# A minibinder against a DUF2487 family protein from Laceyella

The starting design was a 76-residue minibinder that rested its second and third helices, and the loop between them, against its target, a DUF2487 family protein from Laceyella. None of these binders was made or assayed, and all structures and binding effects are predictions.

Target sequence: MILKGIDREQWGSVAAYVDTLLLPISPVRLTGKMLQVDESLFIDELANDLEEKLRGRLLLLPAISYIGQNPEVFKPYINEIIKEMANSGFTYLILLADRAHAAILEDLQEAFAEKTGLVIITHTVEQGEQEGREANLEQAKDQLYQKVLEAWQNHA

Starting binder sequence: GRPVEAYRERFERALERFSPGEYFERLFEFFNEYLFEEYSDRDVRDLRDLSEEDRAEVILIYREFWRALLRRRRAQ

Co-folded model of the target and the binder:
């Protein structure tokens, strides 16, 4: 399910089935009107692929555009999102971001471990060099898919 | 209702007939048919019409269906 395109009447009839949130965190750089969005597009493609494969149990949220790499802003922001989602009635939250944020997301995952009913799944990716991008995307799709499957199997 | 475990074999057999492109389109069709079959003595149109206890049971059955679906995808 994709939040931006959802019919509210349809949602009411299926909401109890959908227990997994996917939140893409997309880095965007617009220095000098240069559109440095390749990593963001990589993350979007990965998120859309996962939604298609897990349609019926996963809700894809609109991506958060994050311009910058300041951990003093990023960490508290995501912390507040996790707190909100812990009270949403969903069981799983997938945080999908670029590799530069891996340590912060792991810290947040540990900070919330077993403190709420919300299972935090973190996945970070890097598109790599242009020539290897397609292969890296396919590998990232498989890795993310398997990580979600494992979380679903390990949580009763 | 039937025990949740009793649906596992049924779901595994049913999924043998699904093509890869049919999973989403038939997922809710399958569970709408389930709701009509299991709760045919009541005017039930979706999960919101069920008691909290019945709804929890249907959700567990739905999760068991997902376990069967994921097992089949892994084998391919």
């Amino acid at each position: 399910m994709i939040l931006k395109g959802i019919d509210r009447e349809q949602w009411g009839s299926v909401a109890a089935y959908v227990d997994t949130l996917l939140l893409p965190i997309s880095p965007v750089r617009l220095t000098g009107k240069m559109l440095q969005v390749d990593e963001s597009l990589f993350i979007d493609e990965l998120a859309n692929d996962l939604e298609e494969k897990l349609r019926g149990r996963l809700l894809l949220l609109p991506a958060i555009s994050y311009i910058g790499q300041n951990p003093e802003v990023f960490k508290p922001y995501i912390n507040e999102i996790i707190k909100e989602m812990a009270n949403s009635g969903f069981t799983y939250l997938i945080l999908l971001a670029d590799r530069a944020h891996a340590a912060i997301l792991e810290d947040l995952q540990e900070a919330f471990a077993e403190k709420t009913g919300l299972v935090i799944i973190t996945h970070t990716v890097e598109q790599g060099e242009q020539e290897g991008r397609e292969a890296n995307l396919e590998q990232a799709k498989d890795q993310l898919y398997q990580k979600v499957l494992e979380a679903w199997q390990n949580h009763a | 209702g039937r025990p949740v475990e009793a649906y596992r074999e049924r779901f595994e057999r049913a999924l043998e007939r699904f093509s890869p492109g049919e999973y989403f389109e038939r997922l809710f069709e399958f569970f709408n048919e389930y709701l009509f079959e299991e709760y045919s003595d009541r005017d039930v149109r979706d999960l919101r019409d069920l008691s909290e206890e019945d709804r929890a049971e249907v959700i567990l059955i739905y999760r068991e269906f997902w376990r069967a679906l994921l097992r089949r995808r892994r084998a391919q």

The binder's Phe28, Phe31, Leu47 and Tyr62 gathered around target Tyr17, while Arg48 in the binder's loop formed a salt bridge with target Glu9. Binder Phe24 and Trp66 lay against the target loop running from Arg55 to Arg57, and binder Leu70 reached Leu149 and Trp152 on the target's C-terminal helix. Each variant was built on the best design so far and compared with it.

## Around target Arg57 and Tyr17

W66R replaced a tryptophan on binder helix 3 that covered target Leu54, Arg55, Gly56, Arg57 and Trp152. The edit left the design a weaker binder in the prediction and was dropped. The variant could not be placed reliably on the target. Plausibly, a positive charge was unwelcome so near the target's arginines.

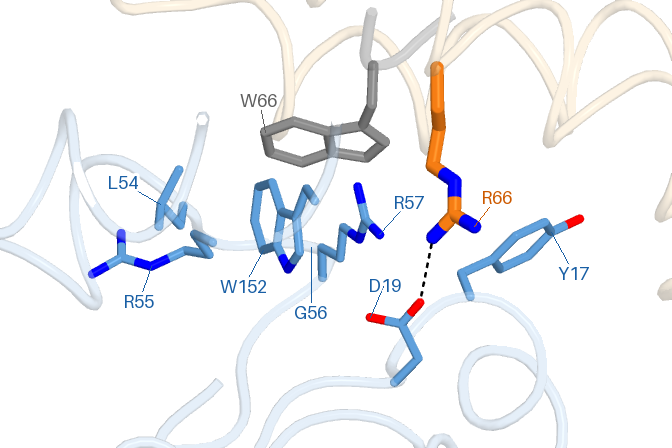
W66R beside target Leu54 to Arg57 and Trp152, with the old side chain in gray, the new one in orange and target residues in blue. In every panel, a dashed line is a polar contact in that particular model; only those that persist from model to model count as bonds in the text.

L47I altered a residue in the binder's loop that leaned on target Tyr17. Predicted affinity improved over the starting design, and the edit was kept. Ile47 held on to target Tyr17 and also met Ala16. Isoleucine is as large as leucine but branches nearer the backbone, a shape that probably fitted this nonpolar patch more closely.

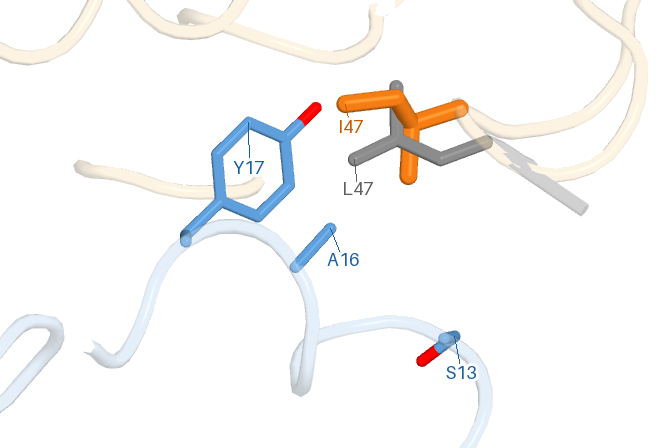
L47I with target Ser13, Ala16 and Tyr17.

F24L/F28L/D46R/R63H touched both binding helices and the loop. In the best design so far, binder Phe24 lay against target Lys53 and Arg55, and Phe28 against target Val14, Tyr17 and Gly56. Binder Asp46 grazed target Ser13, while Arg63 paired with target Asp19, sat near the like charge of Arg57 and hydrogen-bonded to the backbone of Ala156. The bottom line was far poorer predicted binding, and the set was discarded. No dependable pose emerged. Losing aromatic surface and a salt bridge may both have mattered, but their effects could not be separated.

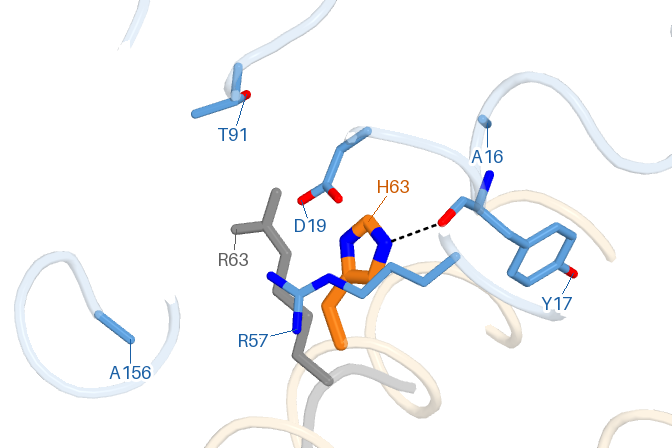
R63H with target Asp19, Arg57 and Ala156.

W66K returned to the binder tryptophan spanning target Leu54 to Arg57 and Trp152. This variant's affinity was estimated to be far lower than that of the best design so far, so Trp66 stayed. Its position on the target was uncertain. Like arginine, lysine traded a broad ring for a flexible cation, which target Arg55 and Arg57 would be expected to repel.

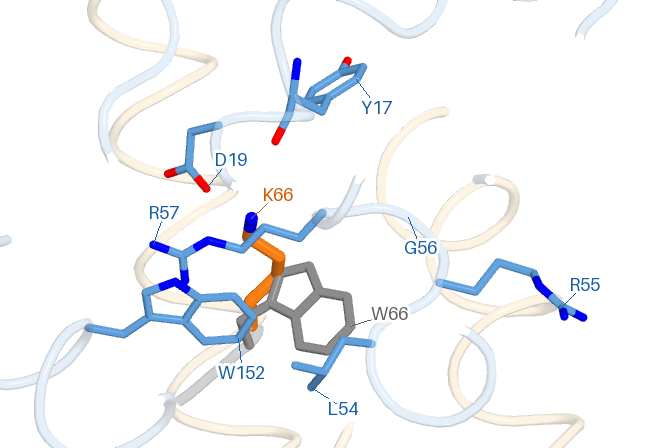
W66K laid onto the earlier design's pose, with target Arg55, Arg57 and Trp152.

R48L removed the binder arginine that paired with target Glu9, hydrogen-bonded to the backbone of Gly12 and lay along Gly12 and Ser13. The modelled grip on the target loosened, and Arg48 was retained. Leu48 found no lasting partner, and binder Phe28 lost contact with target Tyr17. The site seemed to call for a charged hydrogen-bond donor, a role leucine cannot fill.

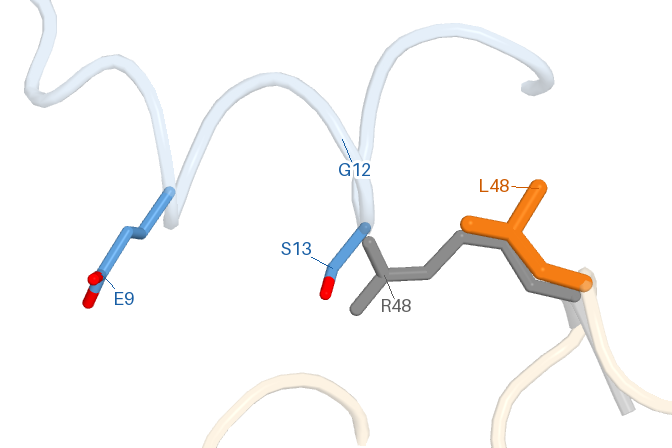
R48L with target Glu9, Gly12 and Ser13.

F31M/W66Q exchanged two binder aromatics: Phe31, against target Tyr17, and Trp66, across target Leu54 to Arg57 and Trp152. Here the pair raised predicted binding, and both edits were carried forward. Met31 only brushed target Tyr17, and Gln66 rested on target Arg57. Binder Asp46 and Val58 gained contact with target Ser13 and Tyr17 respectively, while binder Leu70 left target Tyr145, Leu149 and Trp152. These contacts did not readily explain the gain, and neither edit was tried alone. Neutral glutamine may have suited the positive surroundings better than arginine or lysine had.

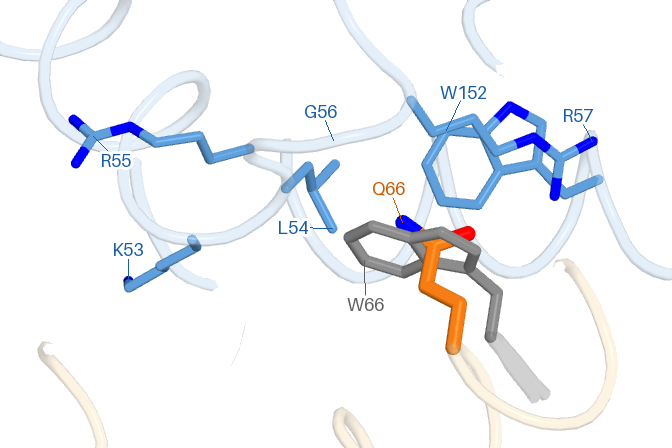
W66Q with target Lys53 to Arg57 and Trp152.

F28W/D46N/I47S/R48L changed binder Phe28, which touched target Val14, Tyr17 and Gly56, along with a stretch of the binder's loop. There Asp46 met target Ser13, Ile47 met target Ala16 and Tyr17, and Arg48 held target Glu9 and Gly12. The edits left a much weaker predicted binder and were abandoned. No trustworthy pose was found. R48L had already been costly alone, and a small polar serine at position 47 probably gave up nonpolar packing as well.

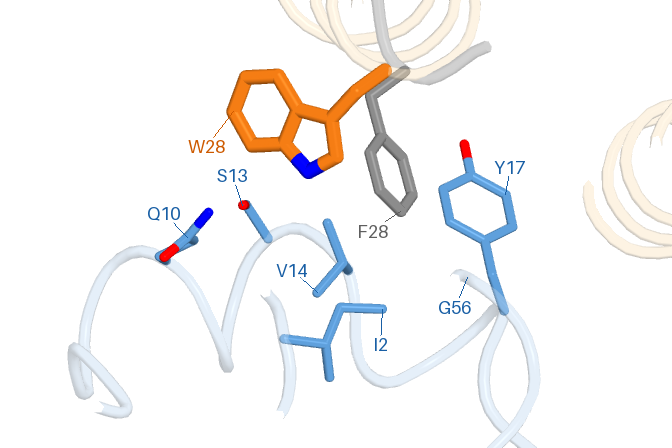
F28W laid onto the earlier design's pose, with target Val14, Tyr17 and Gly56.

F28I changed only that binder phenylalanine, seated among target Val14, Tyr17 and Gly56. Computed affinity improved, making this the best design so far. Ile28 touched target Val14 and Tyr17 but not Gly56, and binder Val58 came away from Tyr17. Added contact therefore did not account for the result, though a compact branched side chain may have sat more comfortably than the ring.

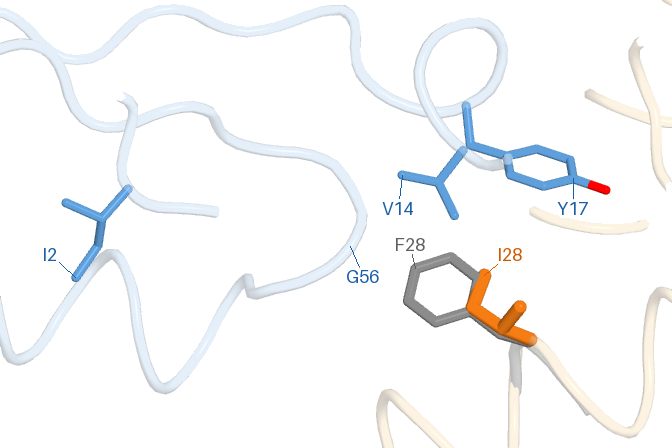
F28I with target Ile2, Val14, Tyr17 and Gly56.

## Between target Lys53 and the C-terminal helix

I47V/Q66D/L70Y/R73V fell mostly on helix 3. Beforehand, binder Ile47 touched target Ala16 and Tyr17, Gln66 touched target Arg57, Leu70 touched target Leu54, and Arg73 formed a salt bridge with target Glu52. The net result was much poorer predicted binding, and nothing was kept. Val47 had the same partners as isoleucine, whereas Asp66 merely skimmed target Gly56 and Arg57. Tyr70 lay against target Tyr145 and Leu149, with a backbone hydrogen bond to Tyr145, and Val73 met target Lys53. Aspartate and valine both favor helices poorly and may have unsettled helix 3, but no single edit could be blamed.

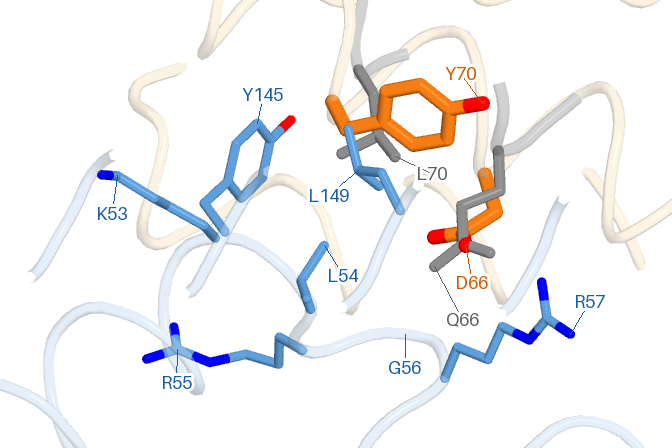
L70Y and Q66D with target Gly56, Arg57, Tyr145 and Leu149.

R73E reversed the charge of the binder arginine paired with target Glu52. The variant's affinity was estimated to be lower than that of the best design so far, and it was set aside. The salt bridge was gone, and Glu73 made only glancing contact with target Lys53. Repulsion from target Glu52 may have outweighed any attraction to that lysine.

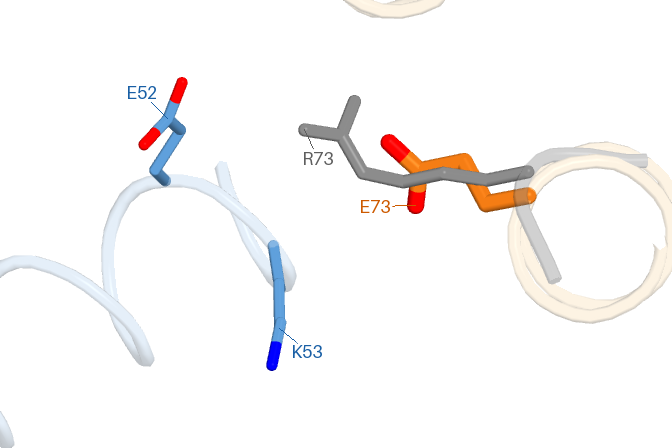
R73E with target Glu52 and Lys53.

G21S/N32H changed two residues on binder helix 2, neither in regular contact with the target. The predicted grip neither tightened nor loosened appreciably, and the pair was not adopted. Ser21 and His32 also stayed clear of the target, which probably explained the indifference, although binder Ile28 lost its contact with target Tyr17.

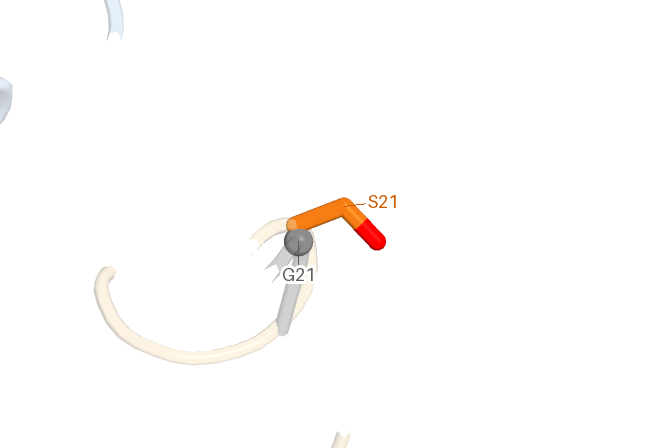
G21S, with no target residue near enough to be drawn.

R73L put a nonpolar side chain in place of the binder arginine that bridged to target Glu52. Here the edit raised computed binding and was kept. Leu73 settled against target Leu149, and the pose shifted. Binder Phe24 moved from target Met1 and Arg55 to Leu54, Arg57 and Trp152, while binder Tyr62 lost its hydrogen bond to the backbone of target Gly56. Burying nonpolar surface in this arrangement was apparently worth more than the salt bridge, a compensation glutamate had not offered.

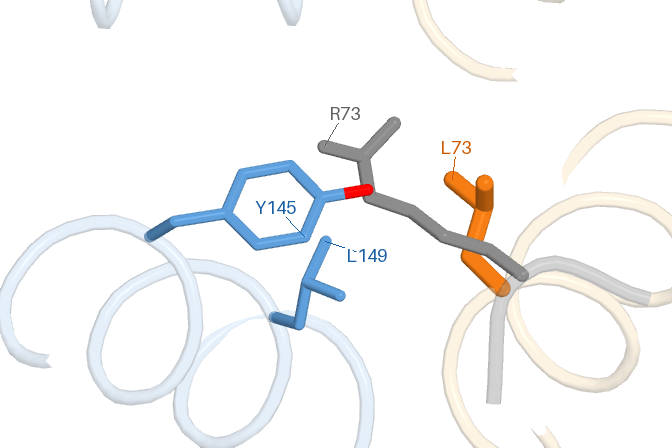
R73L with target Tyr145 and Leu149, the old binder laid onto the new pose.

R74L changed the neighboring binder arginine, which lay along target Leu149, Glu150 and Gln153 and hydrogen-bonded to Gln153. The edit left a binder predicted to be about equally good, so Arg74 remained. Leu74 still touched target Leu149 and Gln153, without the hydrogen bond or the Glu150 contact. This suggested that the arginine had contributed mainly through its hydrocarbon stem.

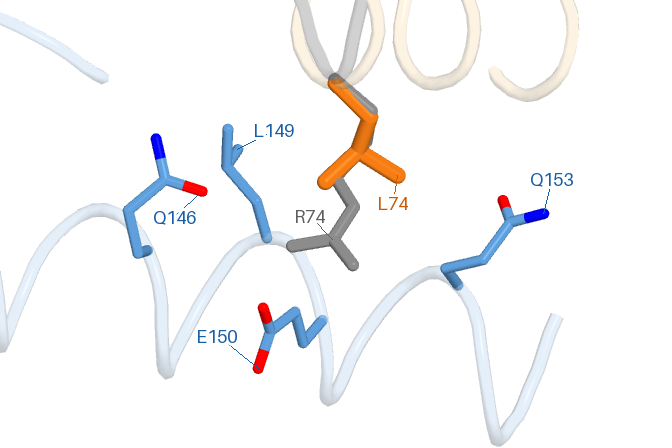
R74L with target Leu149, Glu150 and Gln153.

## Along binder helices 2 and 3

G21S/E25M/I59L/R74L spanned both helices. Binder Gly21 had been just within reach of target Glu52 and Lys53, and Glu25 lay on target Arg55, their backbones hydrogen-bonded. Binder Ile59 touched target Tyr17, and Arg74 touched target Leu149, Glu150 and Gln153. Predicted affinity improved over the best design so far, and all four edits were carried forward.

Ser21 now rested on target Lys53. Met25 kept the backbone bond and spread over target Met1, Arg55 and Gly56. Leu59 stayed on target Tyr17, and Leu74 on target Leu149 and Gln153. Since R74L alone had changed little, the gain probably came from the other edits or their combination, perhaps through closer packing along helix 2.

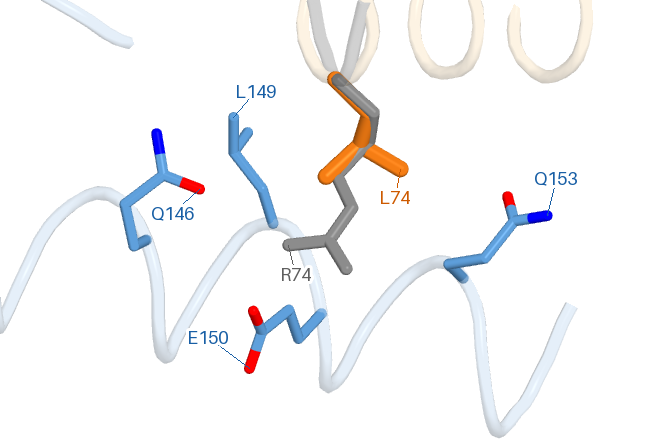
R74L, one of the combined edits, with target Gln146, Leu149, Glu150 and Gln153.

R67Q neutralized an arginine on binder helix 3 that touched Ala156, the target's last residue. On balance, predicted binding was essentially unaffected, and Arg67 stayed. Gln67 made the same contact, suggesting that the charge mattered little at this edge.

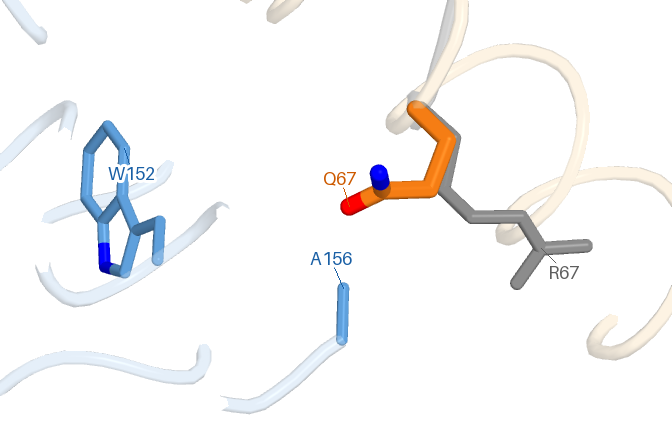
R67Q with target Trp152 and Ala156.

M25V shortened the binder methionine lying over target Met1, Arg55 and Gly56. The variant's affinity was estimated to be close to that of the best design so far, which kept Met25. Val25 gave up target Met1 and Gly56 but preserved both the packing and the backbone hydrogen bond with Arg55. Methionine's extra reach therefore seemed dispensable.

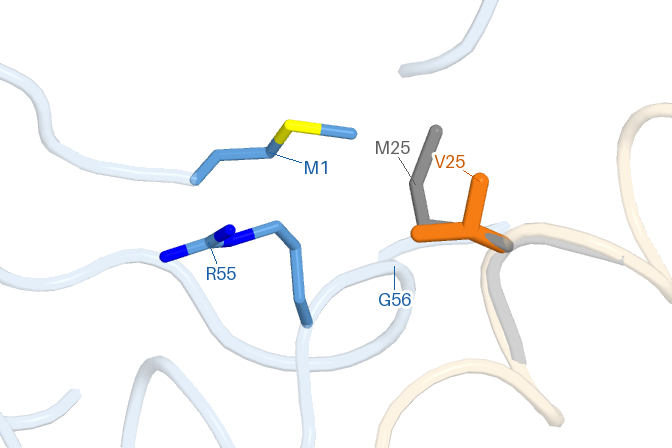
M25V with target Met1, Arg55 and Gly56.

F24M/I47T/L70F/L74M replaced four nonpolar binder residues. Phe24 sat against target Leu54, Gly56, Arg57 and Trp152, and Ile47 against target Ala16 and Tyr17. Binder Leu70 and Leu74 shared target Leu149 and Gln153, with Leu70 also reaching Trp152. The modelled grip loosened greatly, and the variant was rejected. Its placement was too uncertain to read contacts from. Three replacements were still nonpolar, so shape may have mattered, though the polar threonine could also have been responsible.

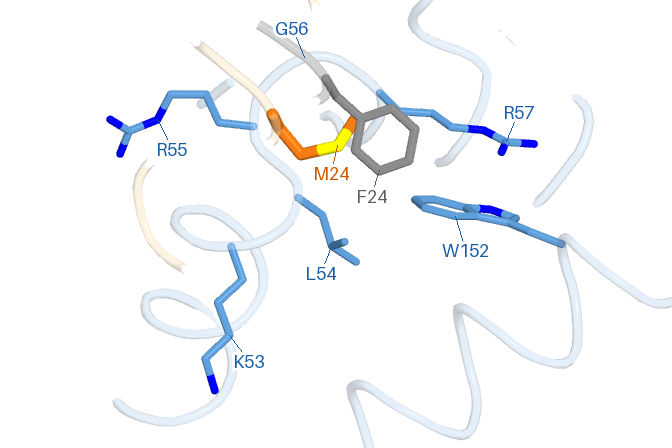
F24M with target Leu54, Gly56, Arg57 and Trp152.

N32H, this time alone, changed a binder asparagine with no persistent target partner. Here the edit kept predicted binding roughly steady and was not taken up. His32 hydrogen-bonded to the backbone of target Ser13, and binder Gln66 gained a hydrogen bond to target Asp19. Such bonds may have done little more than replace those made with water.

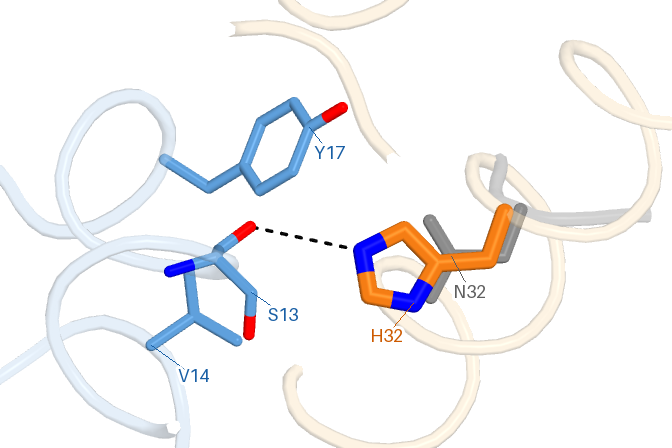
N32H with target Ser13, Val14 and Tyr17.

Q66F/L73K altered binder Gln66, on target Arg57, and binder Leu73, on target Leu149. The pair left a far weaker binder in the prediction and was discarded. Phe66 touched target Arg57 and Trp152, while Lys73 kept target Leu149 and hydrogen-bonded to Tyr145. Binder Tyr62 gained a hydrogen bond to target Arg57, but binder Ser21, Phe24 and Met25 lost target Lys53, Arg57 and Met1 respectively. The new ring may have crowded helix 2, or a charge may have been costly beside target Leu149; the variant did not distinguish the two.

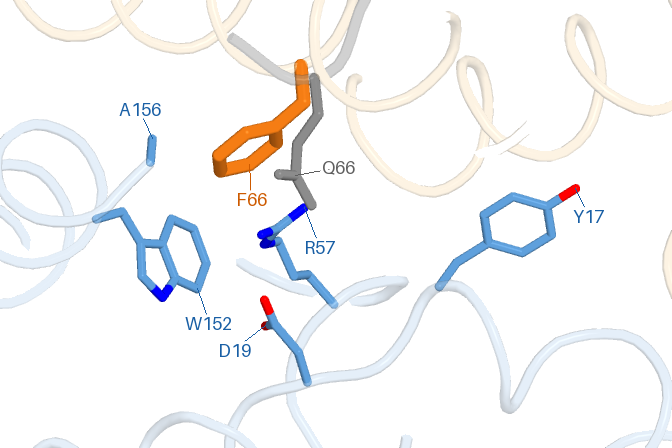
Q66F with target Asp19, Arg57 and Trp152.

## The interface as a whole

The best design overall was the one produced by G21S/E25M/I59L/R74L, which also carried L47I, F31M/W66Q, F28I and R73L. It was predicted to bind far better than the starting design, and its interface was modelled with confidence.

Final binder sequence: GRPVEAYRERFERALERFSPSEYFMRLIEFMNEYLFEEYSDRDVRDIRDLSEEDRAEVLLIYREFQRALLRRLLAQ

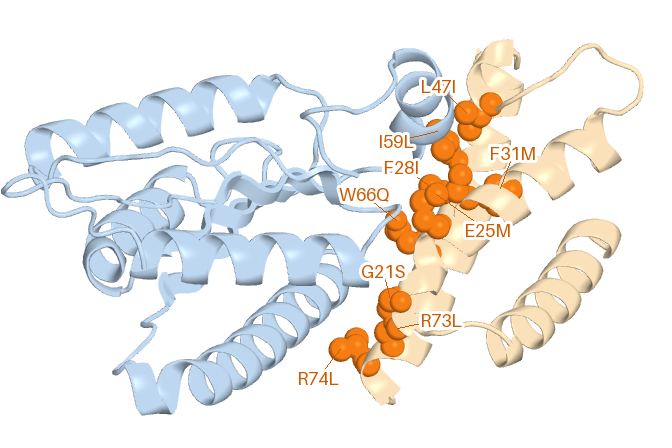
The final complex, with the target in pale blue, the binder in pale orange and side chains that differ from the start as orange spheres.

The predictions favored a largely nonpolar collar around target Val14, Ala16 and Tyr17. Isoleucines at binder positions 28 and 47 each helped on their own, and Met31, Leu59 and Tyr62 completed the collar without being tested singly. Beside it, binder Arg48 supplied a charged anchor to target Glu9 and the Gly12 backbone. A second nonpolar patch, made of binder Phe24 and leucines at 70, 73 and 74, covered target Leu54, Leu149 and Trp152, with the clearest evidence for Leu73. At the target's Arg55 to Arg57 loop, the favored design placed neutral glutamine at binder position 66 and made a backbone hydrogen bond from position 25, where methionine and valine served about equally.

The predictions disfavored a positive charge at binder position 66, glutamate at 73 and leucine in place of Arg48. Both variants that replaced Phe24 fared much worse, though each carried other edits. Binder positions 32, 67 and 74 tolerated the changes tried, and adding or removing a hydrogen bond at the margins counted for less than the fit of the nonpolar side chains.